The target was a YwgA family protein from Brevibacillus.

Target sequence: MLNRHAKIIRLIEIVGEVSGRKKLQKMVYIGKHLEMDFDERYEFHMYGPYSEELTLRVDELCNMGLLDEQMESKGAIHMYRYSLNETGHDFLKFHEVDFGSGERAILRMNEENSRFLELVSTILYFNHLPYEEMKGKIFTFKSKQRYTEEEIQKGQAFIEELRALMKEDGGSLLMQ

Starting minibinder sequence: SEDDEDQIKLIVILLKLIKFRNKDNKELRSRLKKIVFKAIDNEELLEKLLEALQGGGISEEEVDKLEEEVDKAEKES

In silico complex, binder last:
């Protein structure tokens, strides 16, 4: 029963490649808040929402030979890229996954970098709080990221953009 | 779950054996991988395949039989 693996493989197939496990963590977390049916459980750690189950899932996919991990170094920076190989594409032929309108949201999330998606994830984690309290939590917990209030407002607008994409089931929000 | 862990271990072993035993035969590797993915929830069929691959190689006749068995099991599910 590899349904939860198929969901992660399908996410990566949709975007072609994901630049780092950290980014994938945030994309799946945001996706869960958009009611996408990911199975991985999240806990709030020092570095924000994190799923040990997702980390295990990626390791399993690599061990099965469905997912390629490529390391690139540019100076002191090490970046891992994840993409499907032929076997991974073959697996999906027999394990269909349909995110429906979620495909557009997945593509849109992958356009943003990990730092911004971390902010978005943190906003979602504290979205039950009044704005000023949420802002204070972000400045405290993510002080090293040096997020600005303007960036927080951009993150909130991004969340609404993603929600609009999730509701776009055959109609265009670009029509007047 | 523990059942998912055992299934994943079996799949890993099978895919590695398929690659190792059939290094120079892309068509056979493709057919065997298809068997694995079609039978993903059929432990009995996966164990049959494992036994065949461990036995020093798998013949085209054995692959044909396993393909028929997988297709028959799908129709009955």
């Amino acid at each position: 029963m590899l349904n939860r693996h198929a969901k992660i493989i399908r996410l990566i197939e949709i975007v072609g490649e994901v630049s780092g496990r950290k980014k994938l963590q945030k994309m799946v977390y945001i996706g869960k808040h958009l009611e996408m049916d990911f199975d991985e459980r999240y806990e709030f750690h020092m570095y924000g929402p994190y799923s040990e189950e997702l980390t295990l899932r990626v390791d399993e996919l690599c061990n099965m030979g469905l997912l390629d991990e490529q390391m690139e170094s540019k100076g002191a920076i090490h970046m891992y890229r994840y993409s499907l190989n032929e076997t991974g594409h073959d697996f999906l032929k027999f394990h269909e996954v349909d995110f429906g309108s979620g495909e557009r949201a997945i593509l849109r999330m992958n356009e943003e970098n990990s730092r911004f998606l971390e902010l978005v994830s943190t906003i979602l984690y504290f979205n039950h709080l009044p704005y000023e309290e949420m802002k204070g939590k972000i400045f405290t917990f993510k002080s090293k990221q040096r997020y600005t209030e303007e960036e927080i407002q951009k993150g909130q607008a991004f969340i609404e953009e993603l929600r609009a994409l999730m509701k776009e089931d055959g109609g265009s929000l670009l029509m007047q | 779950s523990e059942d998912d862990e055992d299934q994943i271990k079996l799949i890993v072993i099978l895919l590695k054996l398929i690659k190792f035993r059939n290094k120079d035969n892309k068509e056979l590797r493709s057919r065997l991988k298809k068997i694995v993915f079609k039978a993903i929830d059929n432990e009995e069929l996966l164990e049959k395949l494992l036994e065949a691959l461990q036995g020093g190689g798998i013949s085209e006749e054995e692959v044909d039989k396993l393909e028929e068995e997988v297709d028959k099991a799908e129709k009955e599910s």

All structures and effects on binding described here came from computational prediction, not from experiment.

The first design changed the binder's D to P at position 4 and F to W at position 37. D4 had formed a salt bridge with target R4, and F37 had rested against target T87, D90, F91 and F94. The result was a poorer predicted binder than the starting design, with no reliable placement on the target. Proline cannot form a salt bridge and tryptophan needs more room than phenylalanine, so either change could have been responsible.

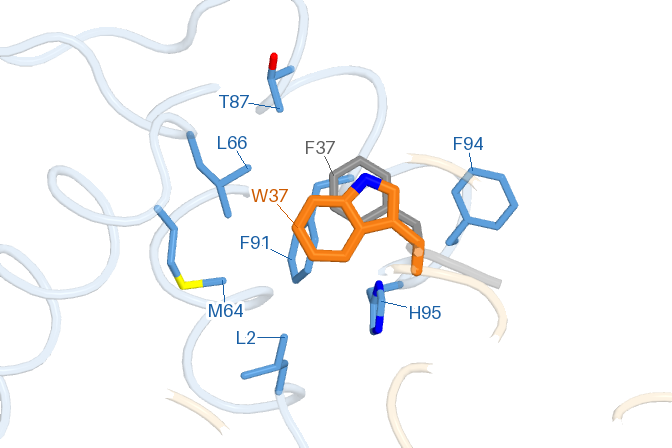
F to W at position 37 near target T87, F91 and F94, with the old side chain gray, the new one orange and target residues blue. Here and below, any dashes link polar atoms that lie close in one sampled model; only those that persist from model to model count as bonds in the text.

The second design, also built on the start, combined I to F at position 8, K to R at position 34 and F to W at position 37. I8 had touched target L2 and M64, K34 target F94, and F37 the patch around target F91. It was predicted to bind worse, and its position was uncertain. All three side chains grew, which may have crowded the interface.

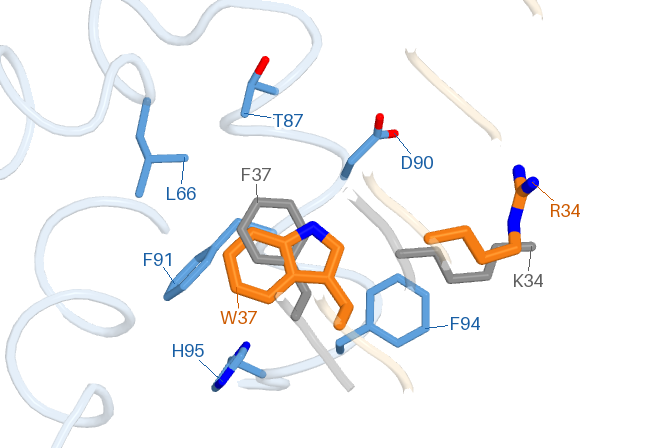
F to W at position 37 and K to R at position 34, with target D90, F91 and F94.

Next came D to E at position 4, the partner of target R4, and K to Y at position 38, which lay against target F94. The pair was predicted to be damaging, so the starting design remained the current lead. No dependable complex emerged to show whether the longer acid or the new ring was at fault.

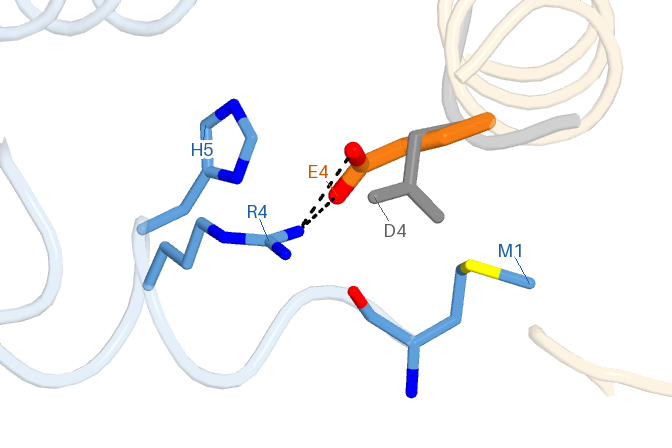
D to E at position 4, with target M1, R4 and H5.

The following design carried I to E at position 8, K to N at position 19 and K to E at position 72. Only I8 had made steady contacts, with target L2 and M64. This was a better predicted binder and became the current lead.

The binder settled into a shifted pose. E8 lay against target M1 and L2 and hydrogen-bonded to the L2 backbone, while N19 hydrogen-bonded to the backbone of target N63 and touched M64. E72 made no steady contact. Binder I11 gained target M1, and binder V12 and K16 reached target E60, the lysine through a salt bridge. The salt bridges from binder D4 to target R4 and binder K33 to target D90 disappeared, as did the contact of binder K34 with target F94. Backbone hydrogen bonds demand a particular geometry, and the new ones plausibly helped hold the binder's first helix in register.

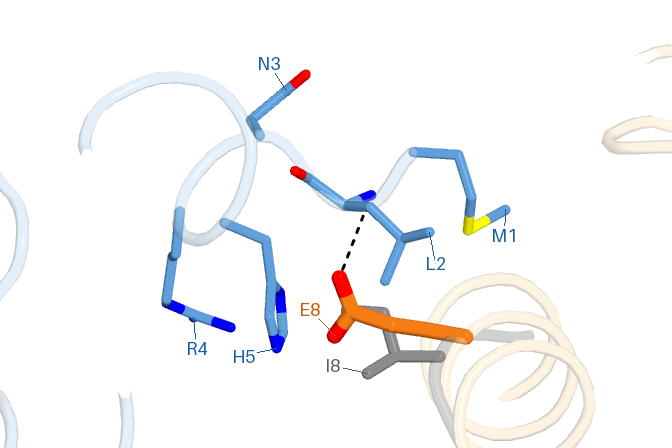
I to E at position 8 beside target M1, L2 and N3, with the old binder laid onto the new pose.

That lead then received I to V at position 11, K to E at position 16 and I to V at position 40. I11 had touched target M1 and L2, K16 target E60, N63 and M64, and I40 target M1 and H95. The design was predicted to bind worse. V11 kept only L2, V40 kept only M1, and both E16 and binder V12 lost E60. The shorter valines probably covered less surface, and an acid at position 16 would be expected to repel the target's glutamate.

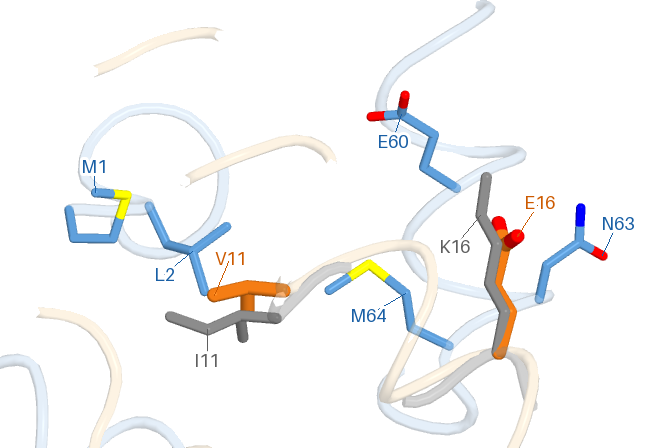
K to E at position 16 and I to V at position 11, with target M1, L2 and E60.

Another design made the changes I to S at position 11, F to W at position 20 and F to Q at position 37. The old residues had met target M1 and L2, target N63, and the target F91 patch, respectively. It was a far poorer predicted binder and could not be placed with confidence. Serine and glutamine likely removed hydrophobic packing from both of the binder's contacting helices at once.

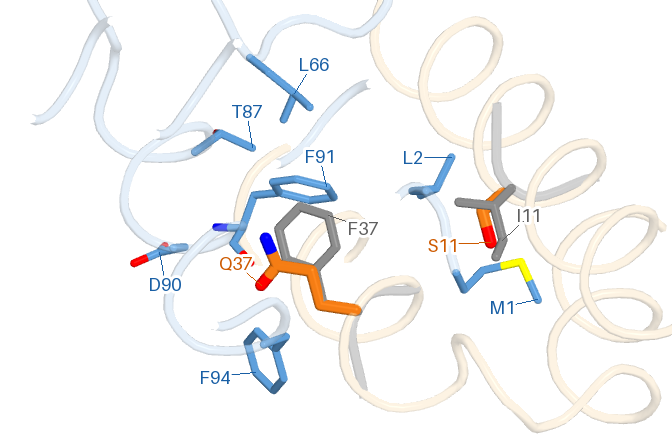
F to Q at position 37 and I to S at position 11, laid onto the earlier pose with target M1, L2, F91 and F94.

N to F at position 19 was then paired with I to R at position 40. N19 had bonded to the backbone of target N63, and I40 had sat against target M1 and H95. Together they were predicted to be severely damaging, leaving no trustworthy pose. A phenyl ring cannot replace the amide's hydrogen bond, and arginine may have been unwelcome beside the target's methionine and positively charged amino terminus.

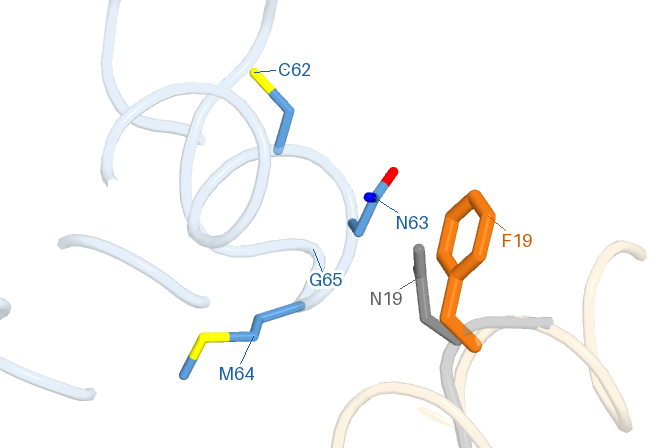
N to F at position 19, laid onto the earlier pose with target N63, M64 and G65.

The next changes were V to I at position 12 and K to M at position 16. V12 had touched target E60 and M64, and K16 had paired with E60 while lying along target N63 and M64. The combination was predicted to be advantageous and was carried forward as the current lead. I12 now bridged target L2 and M64, and M16 kept the lysine's neighbors without the salt bridge. Added nonpolar packing around M64 apparently outweighed the lost charge pair.

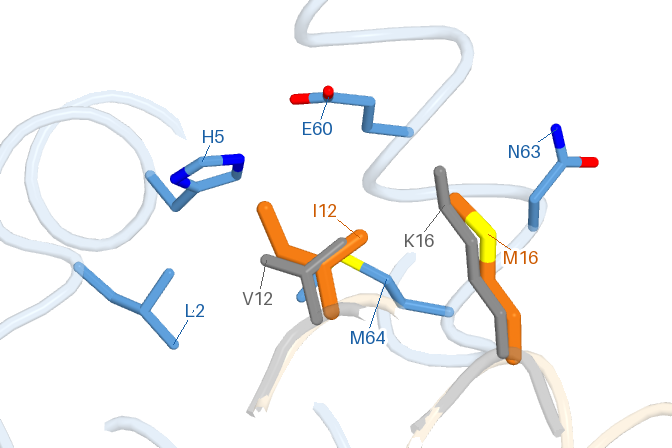
K to M at position 16 and V to I at position 12, with target L2, E60, N63 and M64.

A further design changed F to I at position 20, which touched target N63, and F to R at position 37, which faced target T87, D90, F91 and F94. It was predicted to bind much worse, with no well-defined complex. Arginine could in principle have paired with D90, but that seemingly did not make up for removing the two rings.

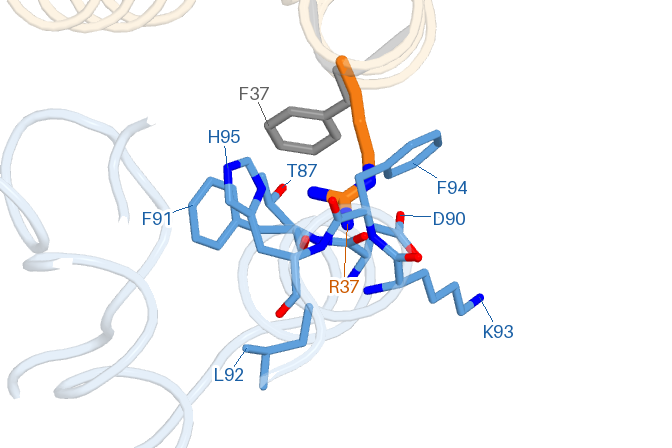
F to R at position 37, laid onto the earlier pose with target D90, F91 and F94.

Then came Q to L at position 7, I to V at position 18 and K to N at position 33. Q7 had touched target M1 and K33 target T87, while I18 had no steady partner. The design was a far better predicted binder and took over as the current lead. L7 still met M1, N33 still met T87 and V18 remained without a partner, so the contacts did not explain the gain. Leucine may have suited methionine better than glutamine did, but no change was tested alone.

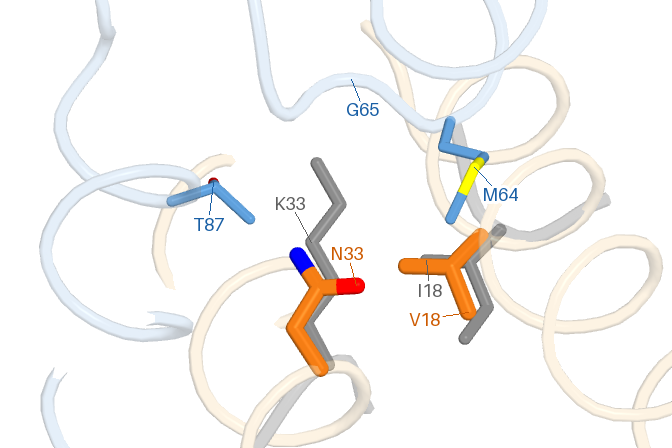
K to N at position 33 and I to V at position 18, with target M64, G65 and T87.

On this background, L to A at position 15, F to L at position 20 and F to W at position 37 were tried together. L15 had packed against target M64, F20 against target N63, and F37 against its usual patch. A poorer predicted binder resulted. A15 still touched M64, but L20 lost steady contact, and W37 traded target T87 and D90 for H95 while keeping F91 and F94. Thinner packing along the first helix and a displaced ring could both have contributed.

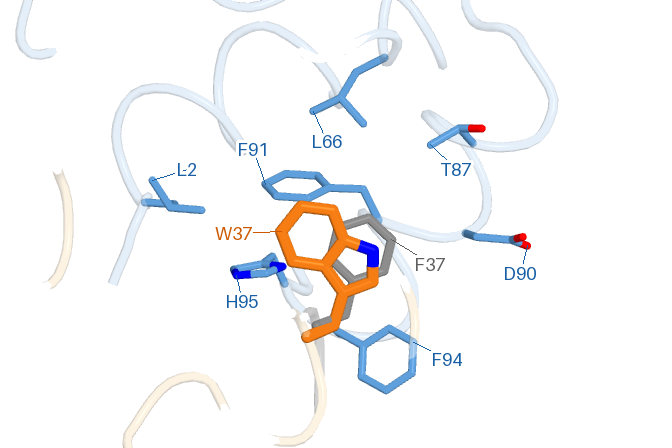
F to W at position 37, with target T87, D90, F91, F94 and H95.

The next design had K to S at position 38, which touched target F94, and K to R at position 75, which had no steady contact. These changes were predicted to be tolerated, and the current lead stood. S38 only grazed F94 and R75 found no partner, suggesting that the lysine at position 38 added little.

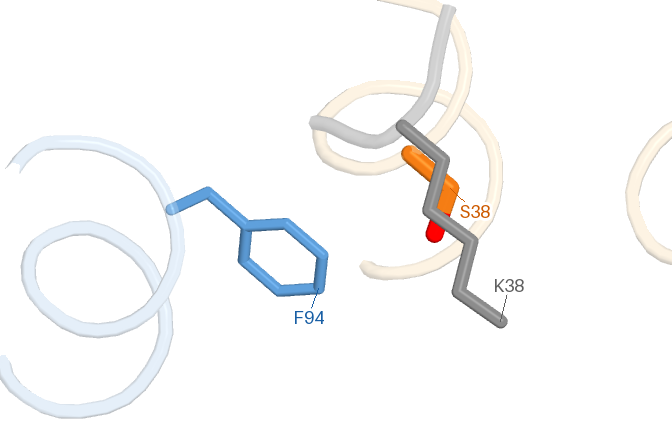
K to S at position 38, with target F94.

K to S at position 38 appeared again, with K to L at position 34 and D to N at position 41. K38 had lain on target F94, while K34 and D41 had only brushed target D90 and M1, respectively. Predicted binding was essentially unchanged, and the design was not kept. L34 packed against F94 as S38 drew away, and N41 stayed marginal. One peripheral contact may simply have replaced another.

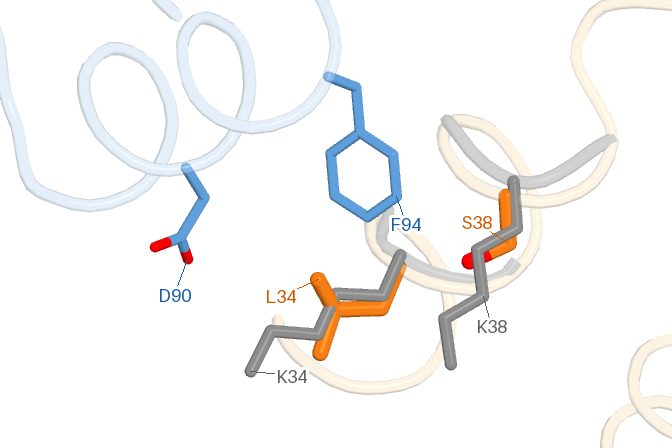
K to L at position 34 and K to S at position 38, with target D90 and F94.

Another set comprised E to T at position 8, M to N at position 16 and K to R at position 34. E8 had bonded to the backbone of target L2, M16 had spanned target E60, N63 and M64, and K34 had skimmed target D90. The design was predicted to bind about as well as the current lead, which was retained. T8 and R34 made only glancing contacts, and binder I12 lost L2. However, N16 touched N63 and hydrogen-bonded to the M64 backbone, and binder D3 packed against target M1 and L2 and took over the bond to the L2 backbone. These substitutes probably offset the losses.

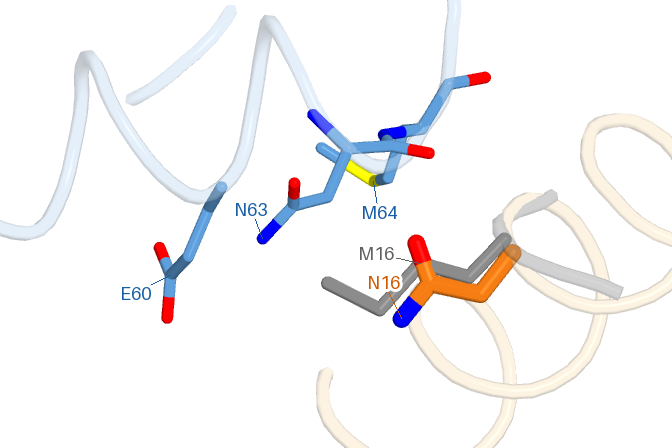
M to N at position 16, with target E60, N63 and M64.

The design after that combined L to A at position 7, E to G at position 8 and F to D at position 37. L7 and E8 had engaged the target's first residues, and F37 the target F91 patch. It was predicted to be highly damaging, and no credible pose was found. Alanine and glycine offered little to pack with, and aspartate would have put a negative charge beside target D90 and the aromatic rings.

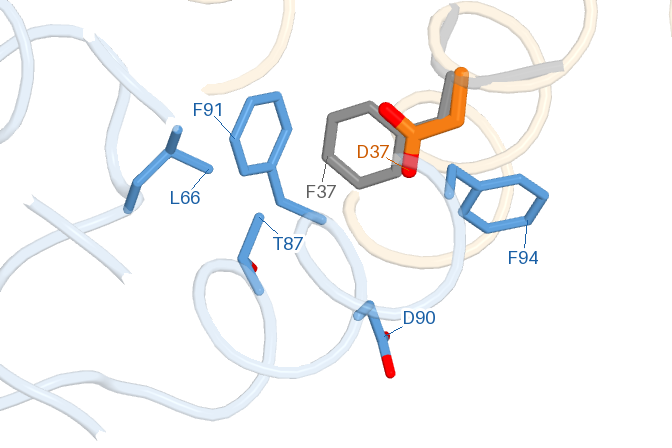
F to D at position 37, laid onto the earlier pose with target D90, F91 and F94.

E to D at position 8 was next joined by I to L at position 12. E8 had touched target M1 and L2, and I12 target L2 and M64. This was a poorer predicted binder. D8 preserved the packing and the backbone hydrogen bond, whereas L12 exchanged L2 for target E60. Leucine's different branching may have fitted less well, although aspartate's shorter reach and weaker helix preference could also have mattered.

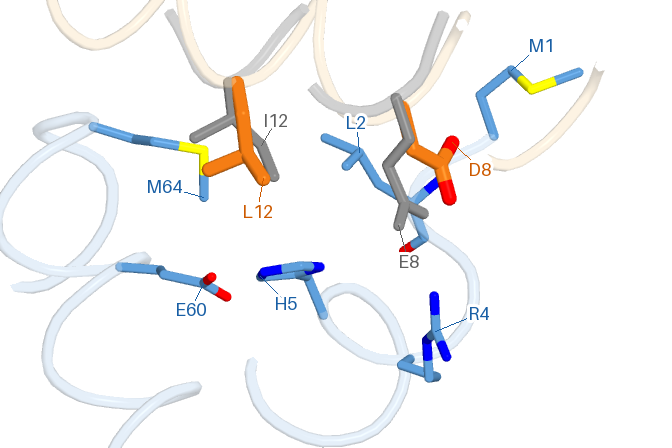
E to D at position 8 and I to L at position 12, with target M1, L2, E60 and M64.

A subsequent design changed M to Y at position 16, N to G at position 19 and F to K at position 37. M16 had covered target E60, N63 and M64, N19 had bonded to the N63 backbone and touched target M64 and G65, and F37 had occupied the target F91 patch. It was predicted to bind far worse, and its placement was unresolved. Losing both the amide's hydrogen bond and the aromatic packing was a likely cause.

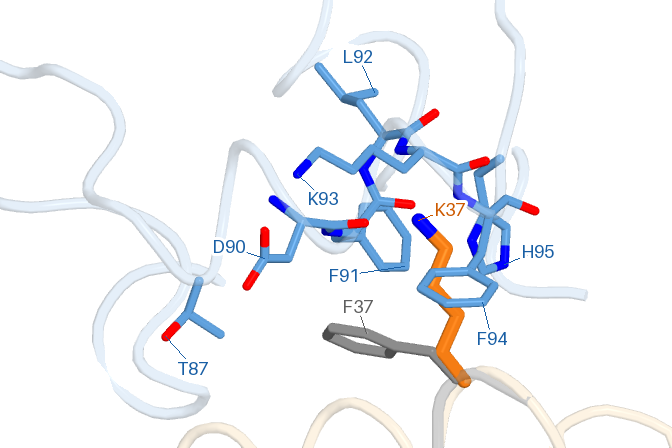
F to K at position 37, laid onto the earlier pose with target D90, F91 and F94.

L to E at position 7, I to Q at position 12 and M to Y at position 16 were also combined. L7 had touched target M1, I12 target L2 and M64, and M16 target E60, N63 and M64. The set was predicted to be damaging. E7 kept M1, Q12 swapped L2 for E60, and Y16 scarcely reached N63 and M64. Binder E8 lost M1 and its bond to the L2 backbone, and binder N19 moved its bond from N63 to M64. New contacts from binder D4 to target M1 and binder F20 to target G65 apparently did not compensate for a less well-seated helix.

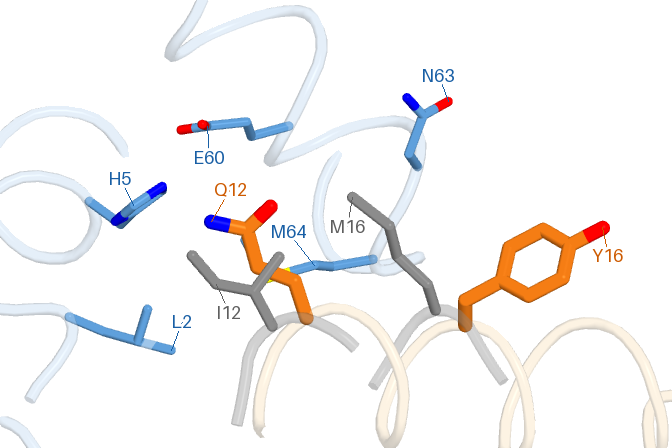
I to Q at position 12 and M to Y at position 16, with target L2, E60, N63 and M64.

The best design overall was the one that introduced L7, V18 and N33, retaining the earlier E8, I12, M16, N19 and E72. It was a far better predicted binder than the start, with a confidently modelled interface.

Final sequence: SEDDEDLEKLIIILLMLVNFRNKDNKELRSRLNKIVFKAIDNEELLEKLLEALQGGGISEEEVDKLEEEVDEAEKES

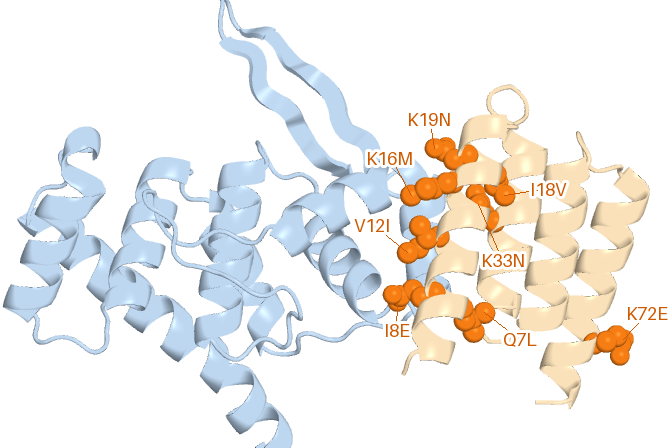
The final complex, with the target pale blue, the binder pale orange and side chains that differ from the start as orange spheres.

The predictions favored a binder that laid a largely nonpolar helix face across target M1, L2 and M64, using L7, I11, I12, L15 and M16, with F20 beside target N63 and I40 against M1. They also favored hydrogen bonds to the target backbone at both ends of that face, from binder E8 to L2 and binder N19 to N63, although other polar residues could stand in near L2. On the binder's second helix, phenylalanine was preferred at position 37, against target T87, D90, F91 and F94. Every design that replaced it fared worse, very much so with polar or charged residues, though always alongside other changes. Binder N33 touched target T87 and binder K26 paired with target E86, while binder positions 34, 38 and 41 appeared permissive.

The predictions argued against shrinking the hydrophobic side chains or making several of them polar, placing an acid opposite target E60, and removing the amide at binder position 19. Close packing and backbone hydrogen bonds appeared to matter more than salt bridges, several of which were given up as predicted binding improved.